Interviewer: The target is an HTH arsR-type domain-containing protein, possibly just one domain of it: MSFANTFKALSHPVRREILDLLKMGKMSAGEIADQFELTGATISHHLSVLKQADLVVESREKNFIYYELNTSVLEDMMVWLADLKGSKKDENE

The starting binder is a nanobody, numbered sequentially rather than by an antibody scheme: EVQLVESGGGLVQAGESLRLSCAASGSENRNYAMGWYRQPPGKQREGVAAIRLTGTTDYAESVKGRFAISKANAKNTVYLQMNSLRPEDTAVYYCKVRKGGVDYWGQGTQVTVSS

Folding the sequences together gives this model.
Amino acid sequence: MSFANTFKALSHPVRREILDLLKMGKMSAGEIADQFELTGATISHHLSVLKQADLVVESREKNFIYYELNTSVLEDMMVWLADLKGSKKDENE
Amino acid sequence: EVQLVESGGGLVQAGESLRLSCAASGSENRNYAMGWYRQPPGKQREGVAAIRLTGTTDYAESVKGRFAISKANAKNTVYLQMNSLRPEDTAVYYCKVRKGGVDYWGQGTQVTVSS
């Protein structure tokens, strides 16, 4: 599995903090922008990078677009890092 | 619409402490981010401290280690603990909330630090 886009997306501190915000629940781009005092265009760029890396997913509720964490990608990275470290994978389901 | 009520300002001597409070009210009781700004005499308003929904805090370098921002979510209130105050901390302190791309400001509370 390639993590190139994932590592690129995680390299920027703003994108990491966006992911921290999304731990609290889904948020619209405007709600995220309010936290950073950044333009909507700047936040949309960061969200597109996160989406391209599959770290976030869009969902539509009525007339609003929300973003949520995609924890499957993070779990895959955790397994990959554990294997790289030389530890056995935690396969005890 | 968000309404902000600040309190806790006053006159103190250098080295003393003050605690500012800012209570936010509004129809949703949701705050995206809360912060403190200050306007020193004859200068432009500058950021002092901010706290986000995650609990993440940011401080201006000039106050780092001396000031602490915290939030009581149940009361929708943000606090600024100001320790080791200096004359250069003299300013009108403002509370701010950003919601829906709009900044809401308090009336300001005067903090004066005498040498």

Which site are we discussing?

Designer: A largely helical patch spanning target residues E17 to T39, plus F64 on a strand. All structures and outcomes here are computed, not measured. Each mutant is compared with the parent, the best design so far.

Interviewer: Take R30S in CDR1, L53I in CDR2 and K99V in CDR3. The starting binder has no reliable placement, so their old contacts are unknown. Should I worry about wrecking binding?

Designer: No, binding is predicted to improve, and this becomes the parent. I53 rests against target L21, M24 and Q35, its backbone hydrogen-bonding to Q35. S30 and V99 make no lasting contact. Isoleucine plausibly suits that greasy patch, but the replacements share the credit.

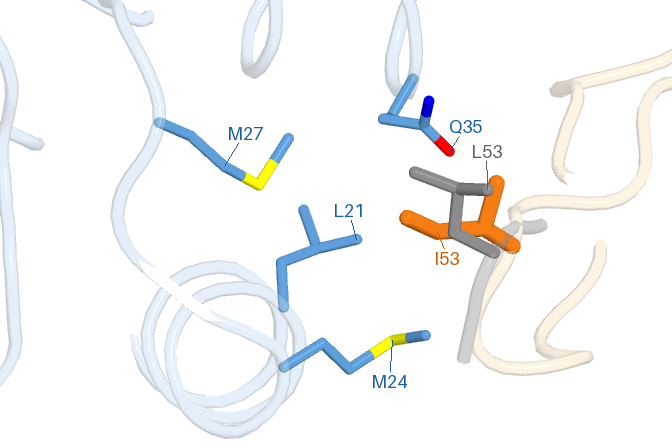
L53I beside target L21, M24, M27 and Q35, with the old side chain gray, the new orange and target residues blue. Here and below, any dashes link polar atoms that lie close in one sampled model; the text counts only contacts that most of the models share.

Interviewer: A50 touches target L38, I53 sits on that patch, and K96 forms a salt bridge with target E37. Does A50G with I53R and K96I gain affinity?

Designer: No, predicted affinity falls, and the placement becomes uncertain. Putting charge on a hydrophobic patch while removing a salt bridge could explain it.

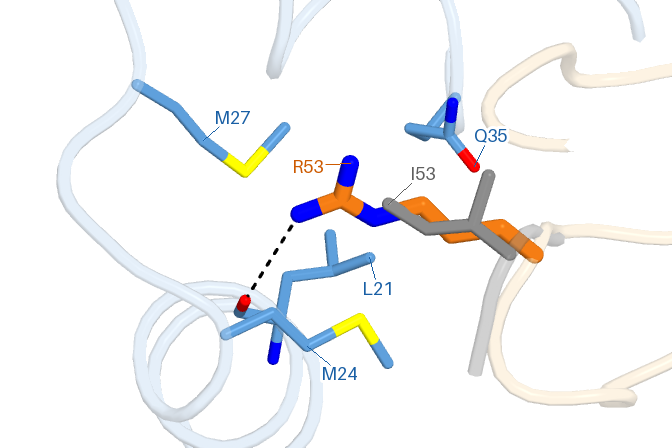
I53R beside target L21, M24, M27 and Q35.

Interviewer: I only have budget for improvements. In CDR3, R98 pairs with target D34, while G100 has no regular partner. Does R98K with G100N qualify?

Designer: It qualifies; predicted binding rises, so both carry forward. K98 keeps the salt bridge, and N100 has no stable contact. Binder R52, T54 and T56 gain contacts with target E17, the threonines through hydrogen bonds. CDR2 may be settling better, though the cause is unclear.

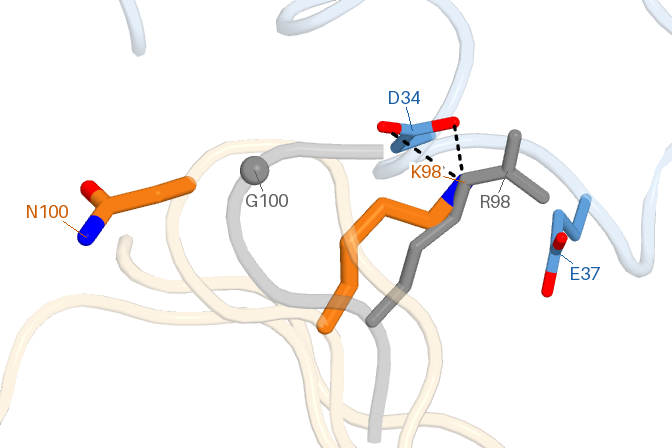
R98K and G100N with target D34 and E37.

Interviewer: Would I53L, T56V and K98R be a step backward? They alter the contacts with the target's hydrophobic patch, E17 and D34, respectively.

Designer: Yes, a large one in the predictions, with no dependable docking. Valine lacks threonine's hydroxyl for E17, and the other replacements undo parts of earlier gains, so any could contribute.

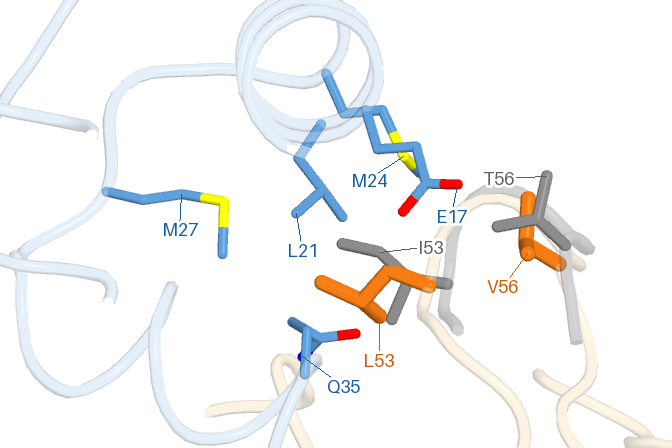
I53L and T56V with target E17, L21, M24 and Q35.

Interviewer: Is the effect of A50V, T54H and T56V positive, negative or null? A50 meets target L38, both threonines bond to target E17, and T54 also touches target D20 and L21.

Designer: Strongly negative, as modelled, and the binder finds no clear position. Both hydroxyls disappear, and the larger residues at 50 and 54 may crowd the interface.

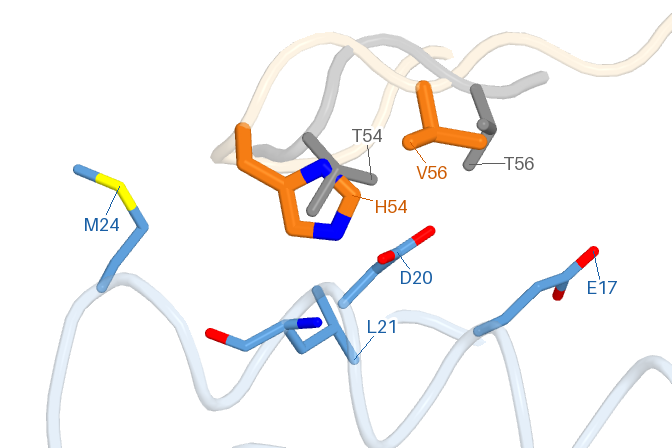
T54H and T56V with target E17, D20 and L21.

Interviewer: How does I53H, T56M and K98R compare with the parent? Again, the old residues meet the target's hydrophobic patch, E17 and D34.

Designer: It falls far short in predicted affinity, without a credible pose. Histidine is probably too polar for the patch, and methionine cannot replace the hydroxyl's bond.

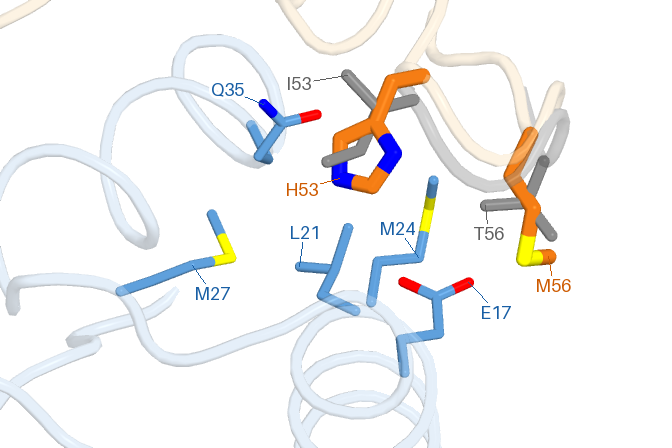
I53H and T56M with target E17, L21 and M24.

Interviewer: N31 has no steady partner, while T54 meets target E17, D20 and L21. Might N31G with T54V damage binding?

Designer: Yes, it is predicted to worsen greatly. G31 stays unengaged. V54 still touches D20 and L21 but loses the E17 hydrogen bond, and binder R52 loses some contact with E17. Valine is shaped like threonine, which points to the hydroxyl, although glycine could also loosen CDR1.

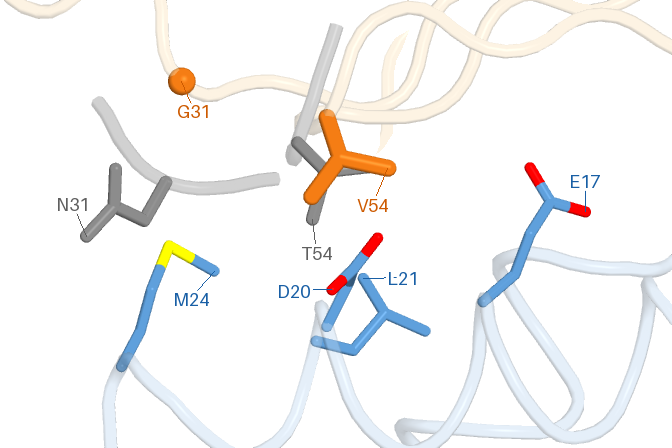
T54V and N31G with target E17, D20 and L21.

Interviewer: Does A50Y with K96L and K98M raise affinity? The alanine touches target L38, and the lysines pair with target E37 and D34.

Designer: No, computed affinity drops sharply, and no convincing complex forms. Neither replacement lysine position offers a charge to those acids, and tyrosine may be too bulky at 50.

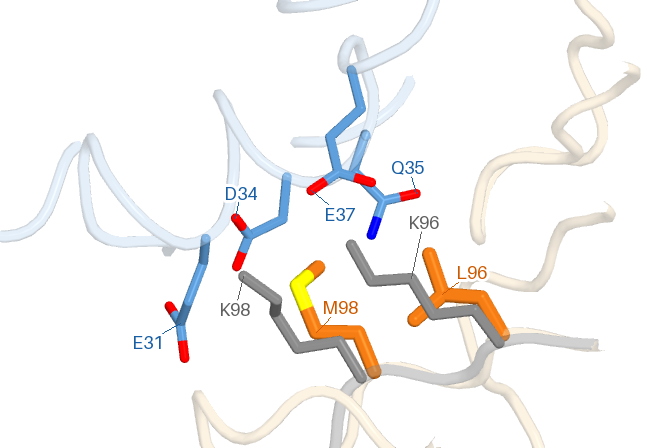
An overlay of K98M and K96L with target D34 and E37.

Interviewer: A33 grazes target D34 and Q35, T54 bonds to target E17, and K96 pairs with target E37. Do A33Y, T54A and K96R earn a place in my budget?

Designer: They don't; expected binding goes far down, with no settled placement. Arginine preserves the charge, so I suspect crowding at 33 or the lost hydroxyl at 54.

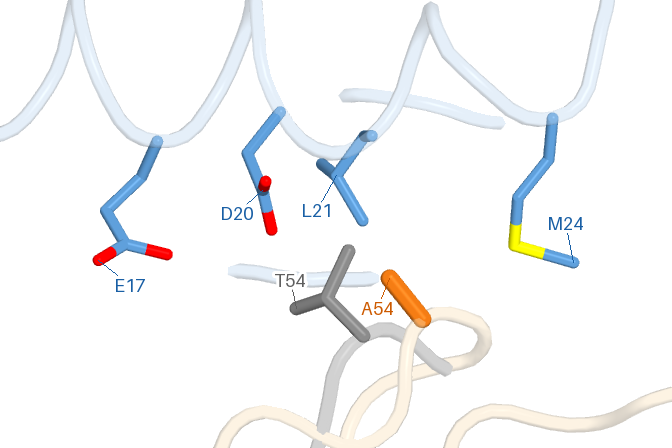
T54A beside target E17, D20 and L21.

Interviewer: R52 forms a salt bridge with target E17, touches target Q35 and F36, and bonds to Q35's backbone. T54 also meets E17, and D58 touches target L38 and T39. Are R52D, T54E and D58G a setback?

Designer: Yes, a severe predicted setback, leaving the docking unresolved. The new acids would face target E17 and D20, so repulsion is likely.

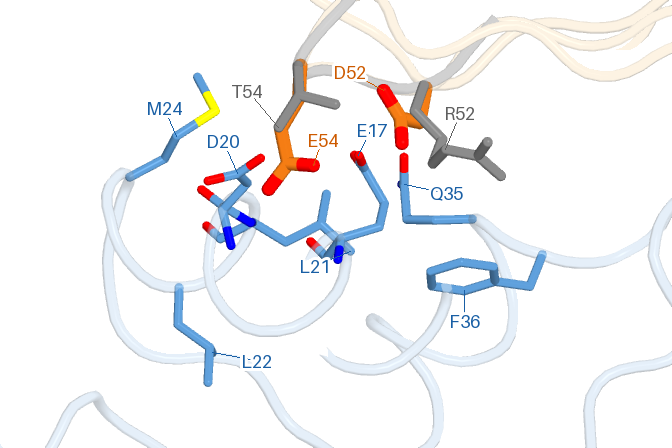
An overlay of T54E and R52D with target E17, D20, Q35 and F36.

Interviewer: What about A33R with T54S, where alanine skims target D34 and Q35 and threonine bonds to target E17: positive, negative or null?

Designer: Very negative in the model, which cannot place the binder reliably. Serine retains a hydroxyl, so either threonine's methyl matters too or arginine doesn't fit at 33.

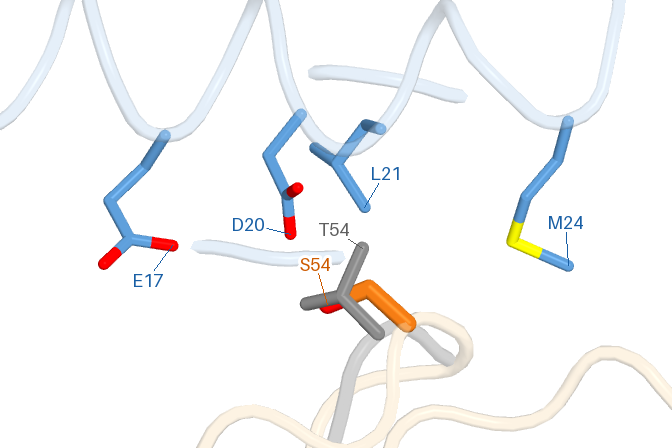
T54S beside target E17, D20 and L21.

Interviewer: How does N31G, R52P and K98A measure up? N31 is unengaged, R52 holds target E17, Q35 and F36, and K98 pairs with target D34.

Designer: Its predicted binding is far below the parent's, with no trustworthy pose. Salt-bridging side chains vanish from both CDR2 and CDR3, and proline may distort CDR2.

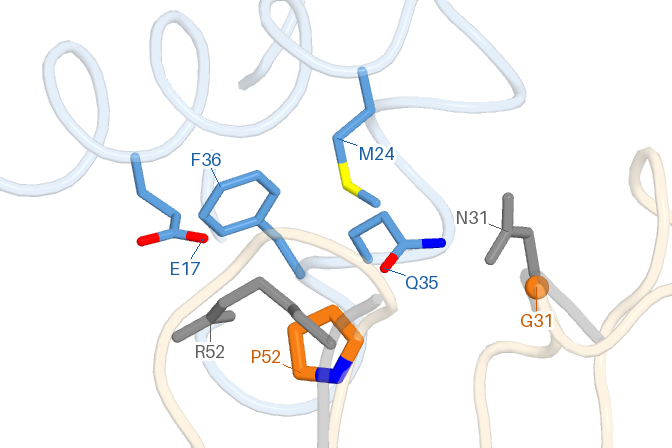
An overlay of R52P and N31G with target E17, Q35 and F36.

Interviewer: Should M34W, D58T and K98R worry me? Binder M34 has no consistent target contact, D58 touches target L38 and T39, and K98 pairs with target D34.

Designer: Yes, binding is predicted to be much worse, and the placement is doubtful. Position 34 usually points into a nanobody's core, so tryptophan might disturb the fold, but it isn't tested alone.

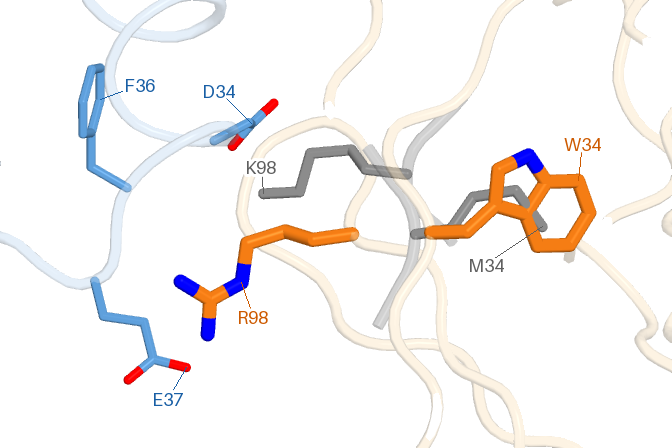
K98R and M34W with target D34, F36 and E37.

Interviewer: Does N31I with K98R gain affinity, replacing the unengaged asparagine and the partner of target D34?

Designer: No, predicted affinity declines. I31 brushes target M27 and Q35, and R98 keeps the salt bridge. The contacts don't explain the loss.

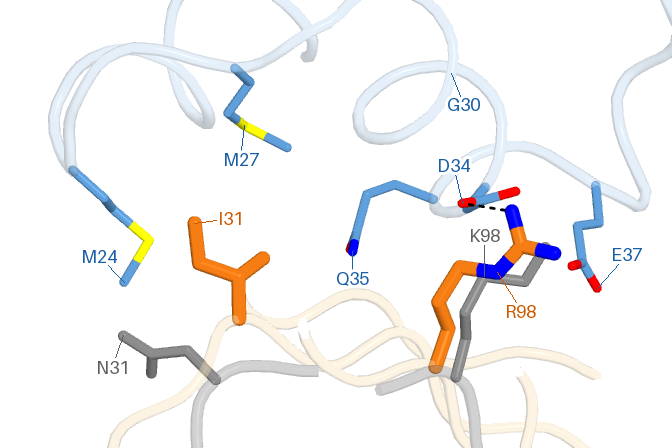
K98R and N31I with target M27, D34 and Q35.

Interviewer: Is N31T with R52K worth funding? N31 is still free, while R52 engages target E17, Q35 and F36.

Designer: It isn't; modelled binding goes down. T31 finds no partner. K52 keeps the salt bridge but loses the bond to Q35's backbone. Binder T54 also loses its E17 bond, and framework Y37 loses contacts with target E37 and L38. Charge alone seems insufficient; arginine's branched tip can bridge more partners.

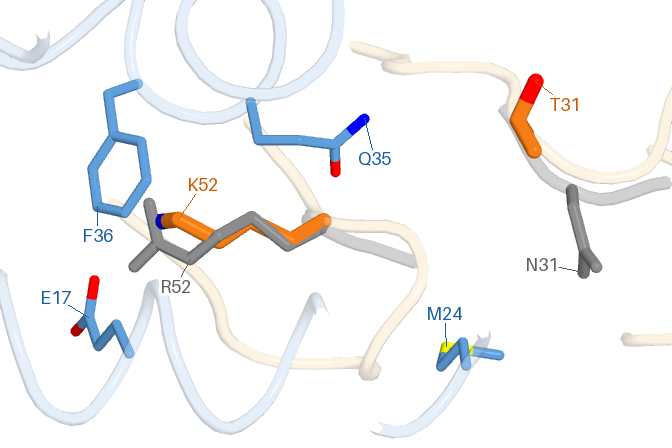
R52K and N31T with target E17, Q35 and F36.

Interviewer: Would A33P, A50G and T54N move us backward? The old residues meet target D34 and Q35, L38, and E17, respectively.

Designer: Yes, far backward by prediction, with no clear binding arrangement. Proline and glycine may reshape the backbone, and asparagine may fit poorly where threonine sits.

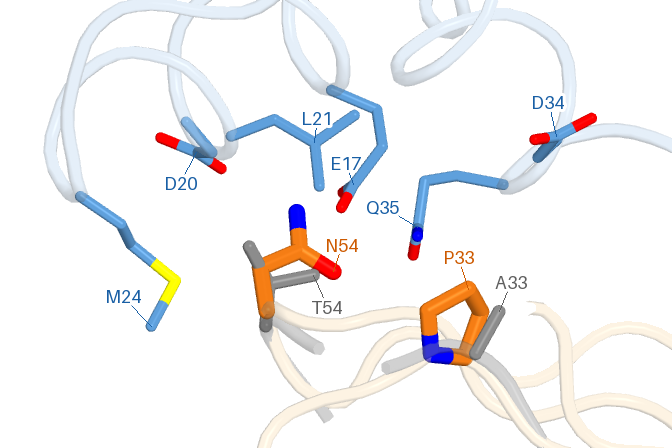
An overlay of T54N and A33P with target E17, D20, D34 and Q35.

Interviewer: A33 lightly contacts target D34 and Q35, I53 covers the hydrophobic patch, and T56 bonds to target E17. Which way do A33V, I53M and T56S shift affinity?

Designer: The predicted effect is about null, so the parent stays. V33 leans on Q35, and M53 keeps isoleucine's contacts while reaching target M27. However, S56 only grazes E17, and binder Y37 and R52 lose contacts. Gains and losses may cancel.

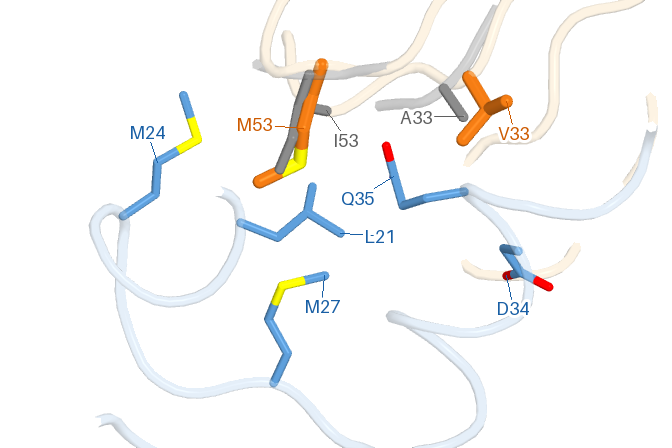
I53M and A33V with target L21, M24, M27 and Q35.

Interviewer: How does S30R, Y32R and K96Y compare with the parent? S30 and Y32 lack steady contacts, and K96 pairs with target E37.

Designer: It outperforms the parent in predicted affinity and replaces it. R30, the starting residue restored, lies against target M24 and bonds to its backbone. R32 brushes target Q35, and Y96 rests on E37. Binder N31 now touches target M27 and hydrogen-bonds to target E31, while binder D103 no longer sits close to E37. Engaging CDR1 and easing that repulsion may outweigh the lost salt bridge.

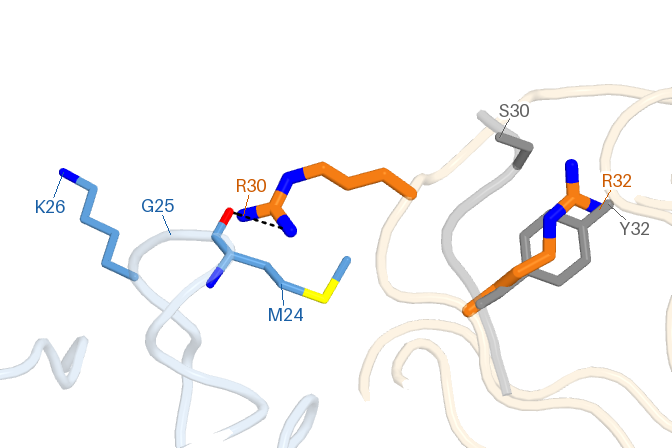
An overlay of S30R and Y32R with target M24, G25 and K26.

Interviewer: N31 now meets target M27, E31 and Q35, A50 touches target L38, and R52 holds target E17, Q35 and F36. Could N31Y, A50L and R52G wreck binding?

Designer: Yes, a large loss is predicted, and the pose becomes unreliable. Glycine removes arginine's network, and the larger residues may not fit.

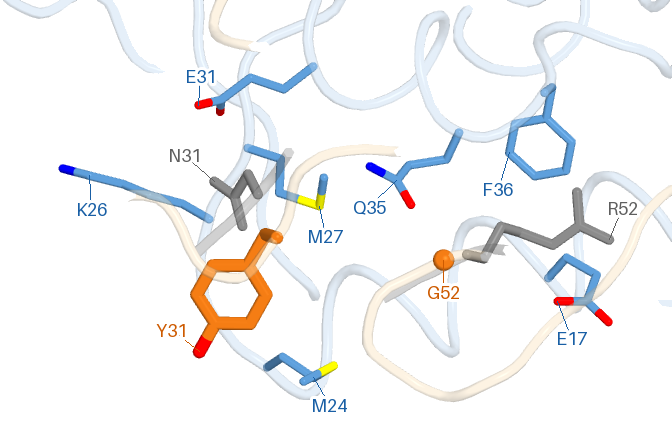
An overlay of N31Y and R52G with target E17, M27, E31 and Q35.

Interviewer: Which design comes out best overall?

Designer: The one carrying Y32R, L53I, K96Y, R98K, K99V and G100N: EVQLVESGGGLVQAGESLRLSCAASGSENRNRAMGWYRQPPGKQREGVAAIRITGTTDYAESVKGRFAISKANAKNTVYLQMNSLRPEDTAVYYCYVKVNGVDYWGQGTQVTVSS

Its predicted binding is far better than the start's, with moderate confidence in the interface.

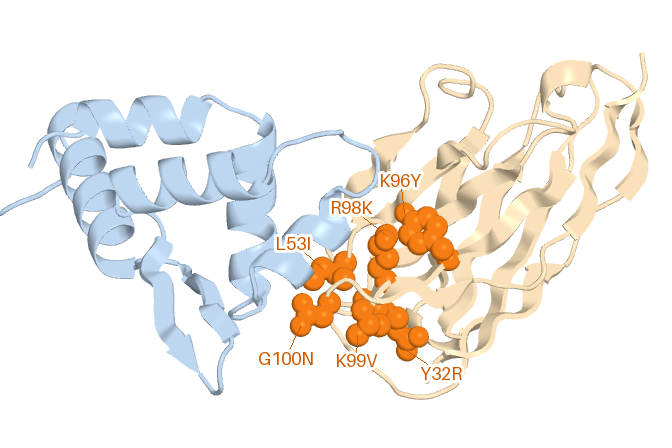
The final complex, target pale blue and binder pale orange, with side chains that differ from the start as orange spheres.

Interviewer: So what does this target want?

Designer: The predictions favor hydrophobic contact surrounded by partners for its acids. In CDR2, that means isoleucine, or perhaps methionine, at 53 against target L21, M24 and M27, with R52 and T56 holding target E17. T54 sits against target D20 and L21, though its E17 bond is absent from the final model.

In CDR1, R30 reaches target M24 and N31 bonds to target E31. In CDR3, K98 now pairs with target E37, which binder Y96 and Y37 also touch. N100 bonds to target S28, and the backbones of N100 and G101 bond to target D34.

The predictions favor keeping 33 and 50 small, and avoiding acids at 52 and 54, polar side chains at 53, and loss of the threonines or the charge at 98. Since replacements always come in groups, each preference remains an inference.